# Reading a nanobody interface with the PanD regulatory factor

The target is the PanD regulatory factor from Providencia: MKLTIIPLVDPTEQQYLDLYKIWTDQTRNHVDDLLKSEQKIYAARFNDRLLGAAKVQINHQQGIISHFLIREITRRRGVGLYLLDEICRQQPQVTHWLFSLEDVTDTNKNILIPFLLACGFTETANENQWEKRV

The starting binder is a nanobody (VHH) of 122 residues: QVQLQESGGGLVQAGGSLRLSCTTSGFNFELLALSWFRQAPGEEREFVGAITRLRGSTYYADSVKGRFTISRDNAKNTFYLQMNSLKTEDTAVYYCAALARDLRTGIQYRYWGQGTQVTVSS

In silico complex, binder last:
Amino acid sequence: MKLTIIPLVDPTEQQYLDLYKIWTDQTRNHVDDLLKSEQKIYAARFNDRLLGAAKVQINHQQGIISHFLIREITRRRGVGLYLLDEICRQQPQVTHWLFSLEDVTDTNKNILIPFLLACGFTETANENQWEKRV
Amino acid sequence: QVQLQESGGGLVQAGGSLRLSCTTSGFNFELLALSWFRQAPGEEREFVGAITRLRGSTYYADSVKGRFTISRDNAKNTFYLQMNSLKTEDTAVYYCAALARDLRTGIQYRYWGQGTQVTVSS
């Protein structure tokens, strides 16, 4: 079975359960509210289970990625890179990506920042916001 | 054009140390963000660590944290990778890569050096 990146439009019950394991601070109501908004959820799916997810908001040529998390200890570059690459591929009009760490613990920042640097993101004046221009 | 030249690679026994250098030219050195990557035969290129442009903060992959240190010498336009407590799994071609923003277009480019071989024997 293959790793795929999917936009979540109408999650199954298993996908809601998987999301809660990824985003332990997001209730079903939070997810449902997000799905009704202009924001999007992209998820990494492997063997019909979600391994990771991110929230994405697009404003013209600017995209904002937040709550980016990969649950399992697999190759973070592999799953995370594919998730990030597919988000960017599906939004070709975006020339300026912002990546928010506002909702990320210090422990997870230590994991995520090396990943961002590998992907070509750089610091901004806001230490919890990283950017990539395409 | 940013030009990068790695040096300092070689053969070293496990537990030993090496210092790699990445000398830069063709851009304002203080405006470069620099990363080190490595690639073992048959594997994908792997992030090793980076030093950021704005704050000079350093970040490392878990596999090298505590053993490798990145630094810079502005007078020599050179970045360093100090590698201590080397293990056989550190054997790879090591690359430096710089990020520079074109001031006219705002577009960010990544430039790569040619690489330097590090071989750690048991």

Residues are numbered sequentially along each chain shown, not by an antibody convention. All structures and binding outcomes here are predictions, with no experimental measurements behind them.

The site lies near the end of the target sequence. A helix presents Ile113, Pro114, Leu117 and Ala118, a loop runs from Gly120 to Glu127, and a strand carries Trp130 to Arg133. In the starting design, the binder's framework residues Phe37 and Phe47 rest on the helix. Of its binding loops, CDR2 meets the helix and the region around target Glu123, while CDR3 reaches the end of the helix, Gly120 and the strand.

Each variant makes a replacement in the binder and is compared with the baseline, the best design so far.

## Arg55→Lys

What happens when lysine takes the place of Arg55 in CDR2?

Result: The variant ranks far lower and is set aside. Arg55 forms a salt bridge with target Glu123 and hydrogen-bonds to the backbone of target Thr124 and Ala125. The lysine variant has no reliable binding pose. Charge alone is probably insufficient, since lysine lacks arginine's broad, flat array of hydrogen-bond donors.

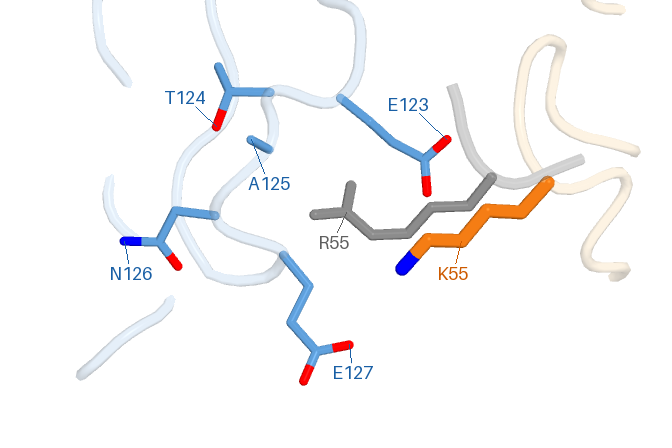
Arg55→Lys, with the old side chain in gray, the new one in orange and target residues Glu123 to Glu127 in blue. In every panel, a dashed line is a polar contact in that particular model; some don't hold up in repeat predictions, and the text doesn't count them.

## Leu54→Arg

How does the design fare with arginine in place of the neighboring Leu54?

Result: Affinity is expected to fall sharply, so leucine stays. Leu54 lies against target Glu123 and Thr124, whereas the arginine variant cannot be placed with confidence. A nearby acid does not guarantee a salt bridge, and this spot may suit a compact nonpolar group better.

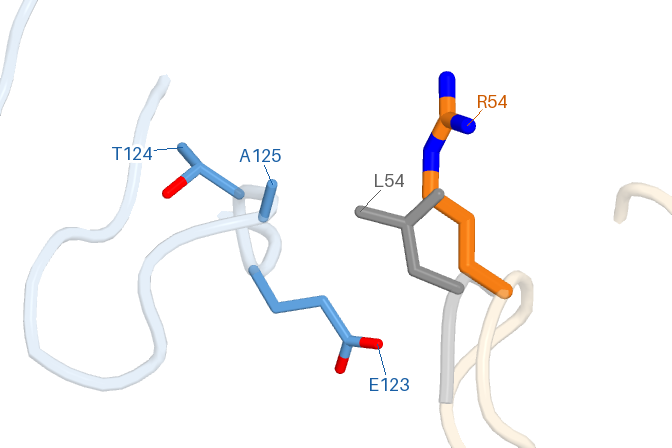
Leu54→Arg beside target Glu123, Thr124 and Ala125.

## Arg55→Ile

What does a branched, nonpolar isoleucine do in place of Arg55?

Result: It ranks far below the baseline, which is unchanged. No dependable complex emerges for inspection. Isoleucine's side chain can neither pair with target Glu123 nor donate hydrogen bonds to the loop backbone, which plausibly accounts for the drop.

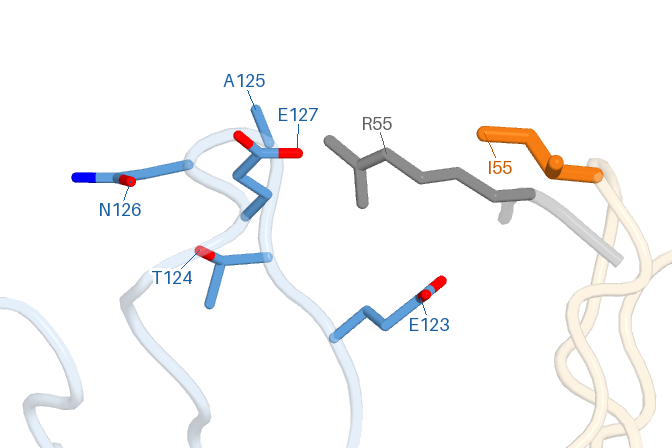
Arg55→Ile laid onto the earlier design's pose, with target Glu123 to Glu127.

## Gln108→Leu

In CDR3, what follows from exchanging Gln108 for leucine?

Result: The replacement is expected to reduce affinity greatly and is not kept. Gln108 hydrogen-bonds to the backbone of target Gly120, and with leucine the pose becomes uncertain. A backbone polar group generally needs a partner once it is shielded from water, and a hydrocarbon side chain may leave this one unsatisfied.

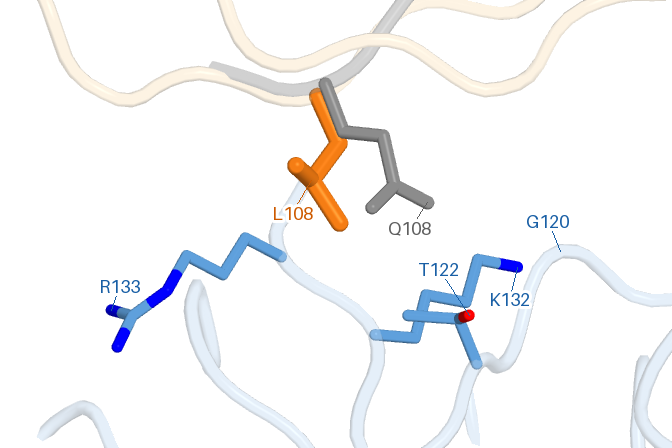
Gln108→Leu near target Gly120, Thr122, Lys132 and Arg133.

## Thr52→Lys

How does lysine compare with Thr52 in CDR2?

Result: Lysine ranks much lower, and threonine remains. Thr52 sits against target Glu123 and hydrogen-bonds to it. The variant gives no trustworthy pose, but lysine may simply be too long for a place where a short hydroxyl side chain already reaches its partner.

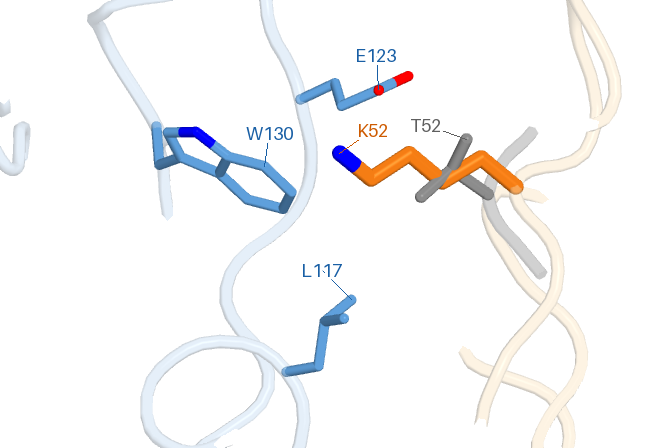
Thr52→Lys superimposed on the earlier design's pose, with target Leu117, Glu123 and Trp130.

## Ser57→Tyr

What is the effect of tyrosine in place of Ser57, also in CDR2?

Result: A large loss of affinity is predicted, so the baseline holds. Ser57 only grazes target Glu123, and the tyrosine variant finds no convincing placement. The ring may crowd the binder residues gathered around that glutamate, as a light contact need not mean spare room.

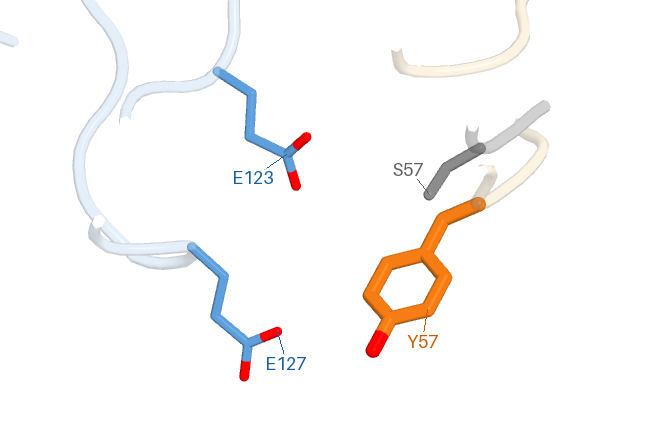
Ser57→Tyr alongside target Glu123 and Glu127.

## Arg110→Tyr

What happens when Arg110 in CDR3 becomes tyrosine?

Result: The variant ranks far higher and becomes the baseline. Arg110 hydrogen-bonds to the backbone of target Leu117 and Ala118. Tyr110 keeps the bond to Leu117 and lays its ring against both residues, a combination that seems suited to a helix end offering nonpolar surface and exposed backbone.

The interface also shifts elsewhere. Binder Leu32 now touches target Thr122, and binder Ser57 and Tyr59 hydrogen-bond to target Glu123, while binder Ala50 loses contact with target Leu117.

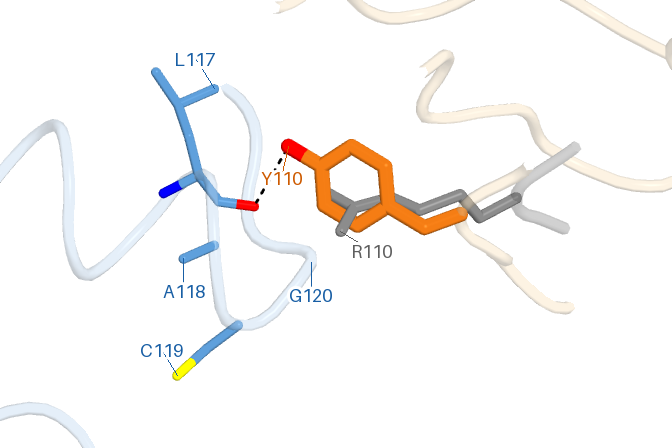
Arg110→Tyr with target Leu117, Ala118, Cys119 and Gly120.

## Arg101→Gln

How does the design respond to neutral glutamine in place of Arg101 in CDR3?

Result: This is expected to reduce affinity strongly, and arginine is retained. Arg101 forms a salt bridge with target Glu131 while lying near the positive target Arg133. Gln101 merely brushes target Thr122 and Glu131, and binder Leu32, Phe47 and Leu54 each lose some packing, although Leu54 gains a backbone hydrogen bond to target Glu123. Any relief from repulsion apparently fails to cover these losses.

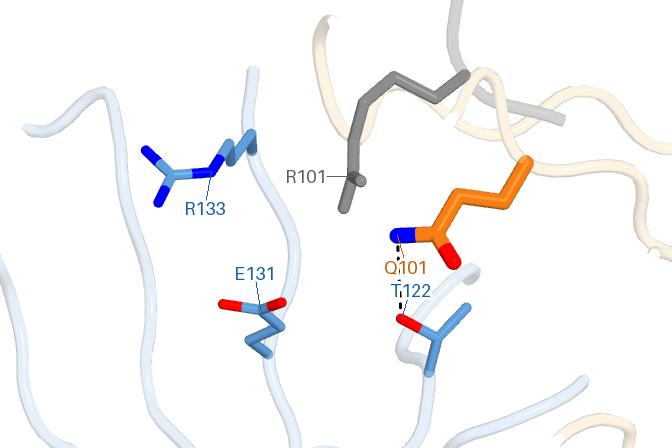
Arg101→Gln near target Thr122, Glu131 and Arg133.

## Tyr59→Val

What does valine do in place of Tyr59 in CDR2?

Result: It ranks far lower and is discarded. Tyr59 contacts target Ile113 and Trp130 and hydrogen-bonds to Glu123. Val59 touches target Ile113 and Pro114 but reaches neither Trp130 nor Glu123, and binder Arg55 loses its backbone hydrogen bond to that glutamate. Ring and hydroxyl vanish together, so this variant alone cannot separate their roles.

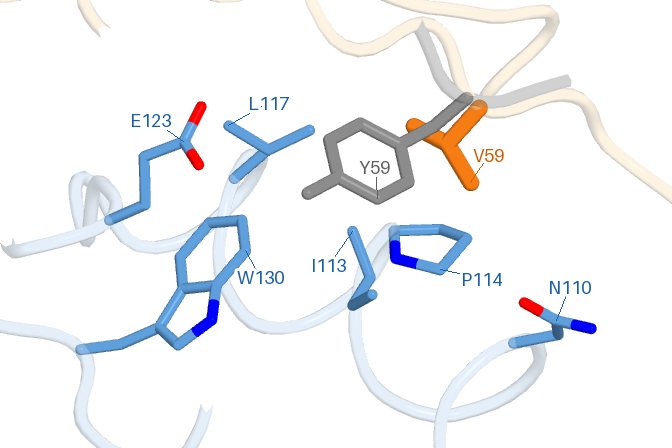
Tyr59→Val among target residues including Ile113, Pro114, Leu117, Glu123 and Trp130.

## Tyr110→Ser

How does serine, another hydroxyl-bearing residue, compare with Tyr110?

Result: Serine ranks lower, so tyrosine stays. Ser110 makes no lasting contact with the target, giving up the backbone bond to Leu117 and the packing against Leu117 and Ala118. Its hydroxyl probably sits too close to the binder's main chain to span the gap.

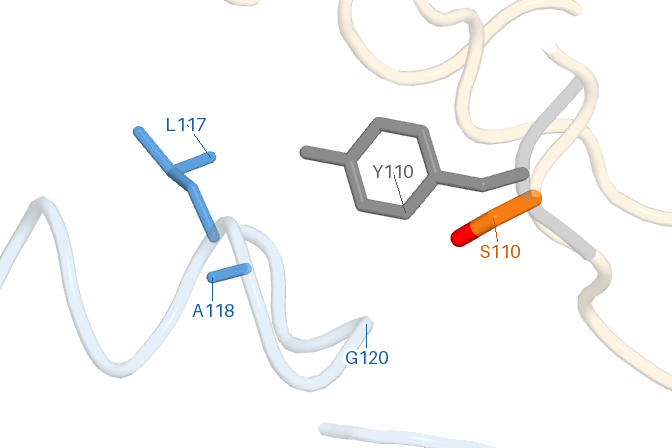
Tyr110→Ser with target Leu117, Ala118 and Gly120.

## Asn28→Gly

What follows from replacing Asn28 in CDR1 with glycine?

Result: The replacement is expected to enhance affinity and joins Tyr110 in the baseline. Neither residue holds a contact with the target, though binder Ala50 regains its packing against target Leu117. Glycine permits unusual backbone angles and might let CDR1 settle differently, but the contacts do not establish a cause.

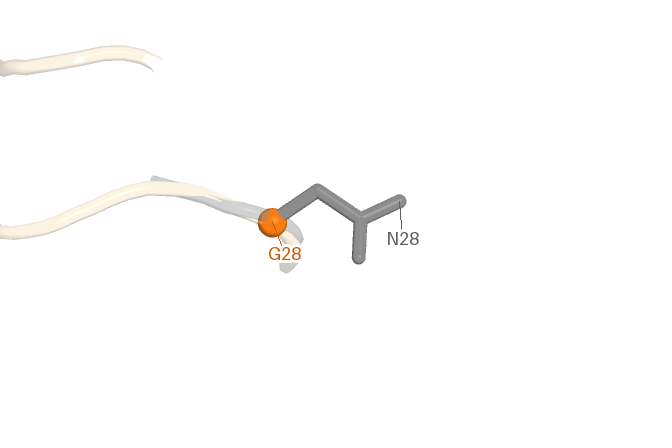
Asn28→Gly, with no target residue close enough to be drawn.

## Leu32→Thr

What changes when Leu32 in CDR1 becomes threonine?

Result: The ranking is about the same, and the baseline keeps leucine. Both residues rest against target Thr122. Thr32 adds a backbone hydrogen bond to it, while binder Gln108 loses its packing against target Lys132. The gain and loss may offset each other.

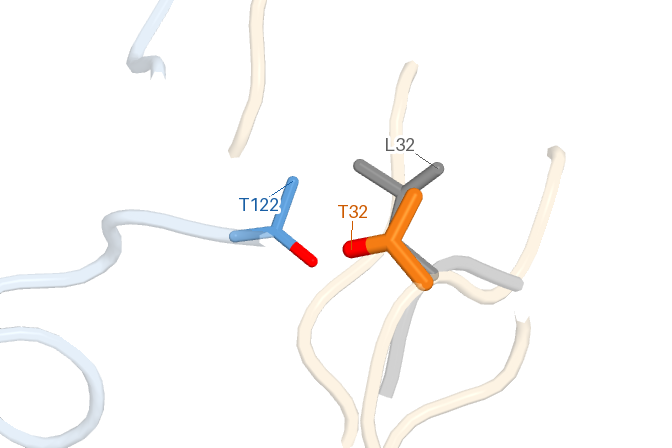
Leu32→Thr beside target Thr122.

## Gln108→Asn

How does asparagine, the same amide on a shorter arm, fare in place of Gln108?

Result: It ranks lower and is not carried forward. In this baseline, Gln108 hydrogen-bonds to the backbone of target Gly120 and Arg133 and lies along Lys132 and Arg133. Asn108 retains only the bond between its own backbone and that of Arg133, and binder Ala50 slips off target Leu117. Together with the leucine variant, this suggests that both polarity and reach matter here.

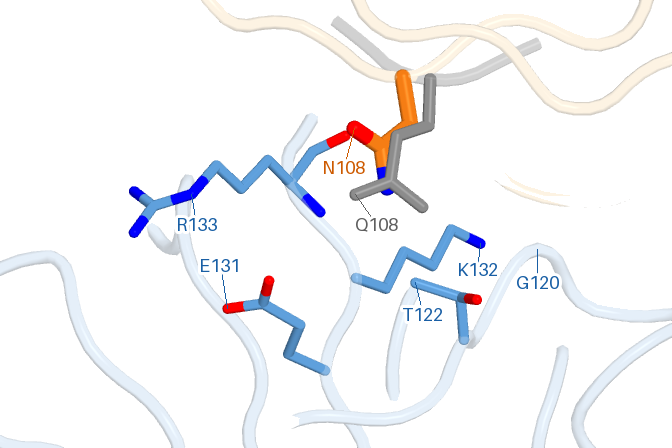
Gln108→Asn near target Gly120, Thr122 and Glu131 to Arg133.

## Arg55→Val

What is the effect of valine in place of Arg55?

Result: Valine is expected to reduce affinity, so arginine remains. Val55 still touches target Glu123 but loses the salt bridge, the hydrogen bonds to the loop and the contact that Arg55 now makes with target Glu127. Binder Leu54 also parts from Glu123. Nonpolar contact seems a poor substitute for this polar network.

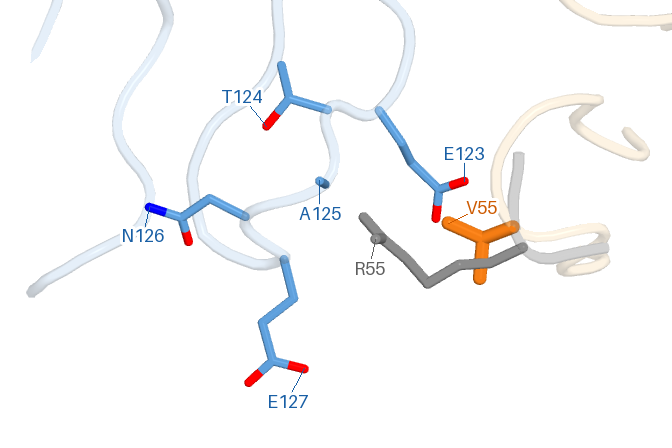
Arg55→Val alongside target Glu123 to Glu127.

## Tyr110→Phe

What happens when Tyr110 becomes phenylalanine, the same ring without a hydroxyl?

Result: The variant ranks lower, leaving the baseline as it is. Here Tyr110 bonds to the backbone of target Leu117 and presses against Leu117 and Gly120. Phe110 only skims target Leu117 and Ala118, although binder Leu99 picks up a contact with target Thr122. Read beside arginine and serine, this suggests that the ring supplies reach and packing while the hydroxyl holds it in place.

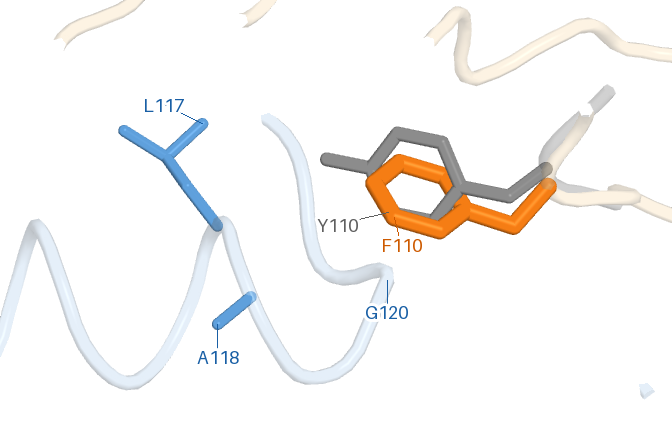
Tyr110→Phe with target Leu117, Ala118 and Gly120.

## Arg55→Ile in the current baseline

How does isoleucine at position 55 fare now that the binder carries Gly28 and Tyr110?

Result: It ranks lower and is set aside, though the drop is smaller than in the starting design. Like valine, Ile55 keeps only its packing against target Glu123, and binder Leu54 loses contact with that residue. The rest of the interface may now hold the pose without making up for arginine's bonds.

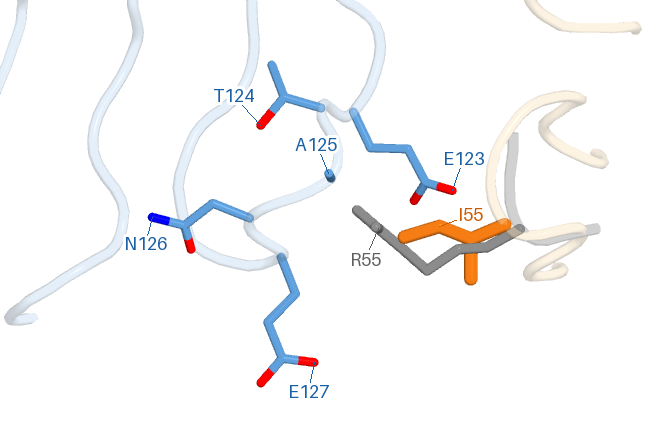
Arg55→Ile beside target Glu123 to Glu127.

## Tyr59→Phe

How does phenylalanine compare with Tyr59?

Result: Predicted affinity is essentially unchanged, and tyrosine stays in the baseline. Phe59 gives up the hydrogen bond to target Glu123 but preserves the current packing against Ile113, Leu117 and Trp130. Given the large drop with valine, the ring appears to be the important part, perhaps because Glu123 has other partners in CDR2.

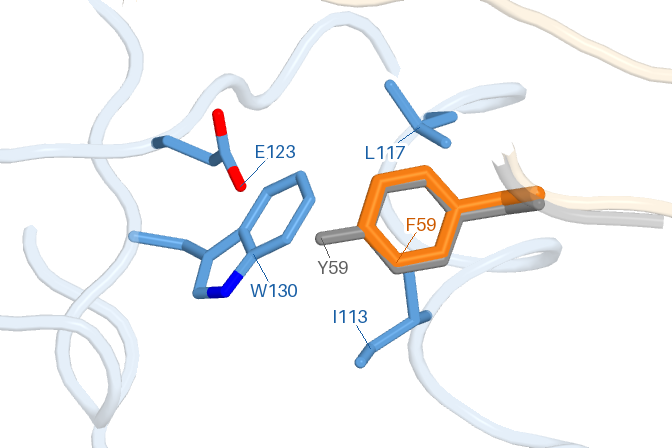
Tyr59→Phe among target Ile113, Leu117, Glu123 and Trp130.

## Ala100→Val

What does valine do in place of Ala100 in CDR3?

Result: It ranks higher and is carried forward. Neither residue stays in touch with the target, so the contacts do not explain the gain. A branched side chain might steady CDR3 from within, but that is conjecture.

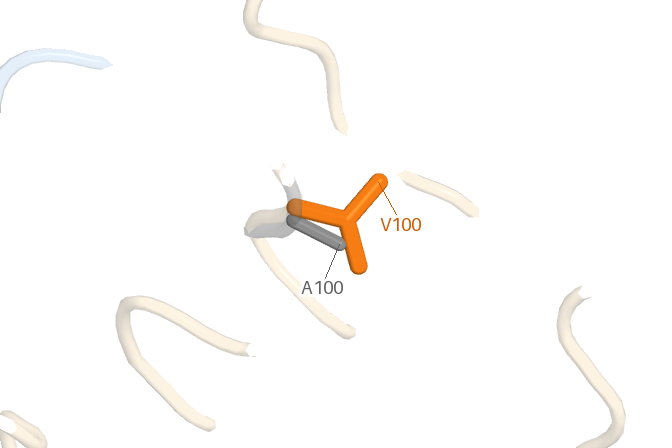
Ala100→Val, with no target residue near enough to appear.

## Asn28→Gly + Ala100→Val + Arg110→Tyr

The best design overall combines these replacements. It ranks far higher than the start, and its interface is predicted with confidence.

Its sequence is: QVQLQESGGGLVQAGGSLRLSCTTSGFGFELLALSWFRQAPGEEREFVGAITRLRGSTYYADSVKGRFTISRDNAKNTFYLQMNSLKTEDTAVYYCAALVRDLRTGIQYYYWGQGTQVTVSS

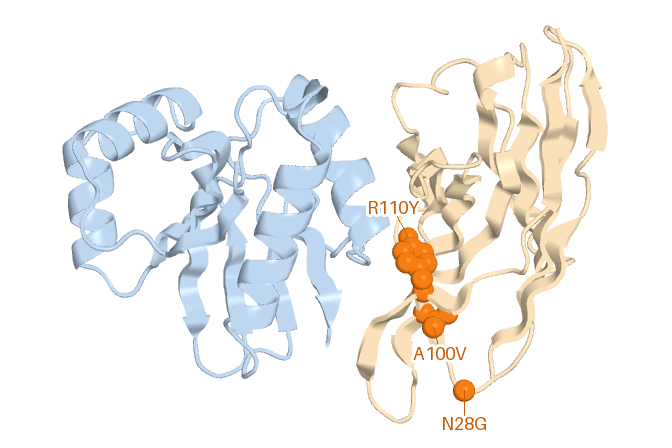
The whole final complex, with the target in pale blue, the binder in pale orange and the side chains that differ from the start as orange spheres.

## What this target wants from a binder

Along the target helix, the predictions favor aromatic side chains. Binder position 110 does best with tyrosine, which both packs and bonds to the backbone, while position 59 accepts tyrosine or phenylalanine. Framework Phe37 and Phe47 also cover this helix, though no variant tests them.

Around target Glu123, the favored binder residues are a short polar Thr52, a nonpolar Leu54, a small Ser57 and an Arg55 that reaches the loop backbone. Toward the strand, binder position 108 needs glutamine's length and amide. Binder Arg101 is preferred to glutamine, although its salt bridge is not among the final design's steady contacts. Away from direct contact, the predictions favor Gly28 and Val100 in the binder.

The changes to avoid, on these predictions, are long or bulky side chains at binder positions 52 and 57, added positive charge at 52 or 54, lysine or nonpolar residues at 55, and shorter side chains at 59, 108 or 110.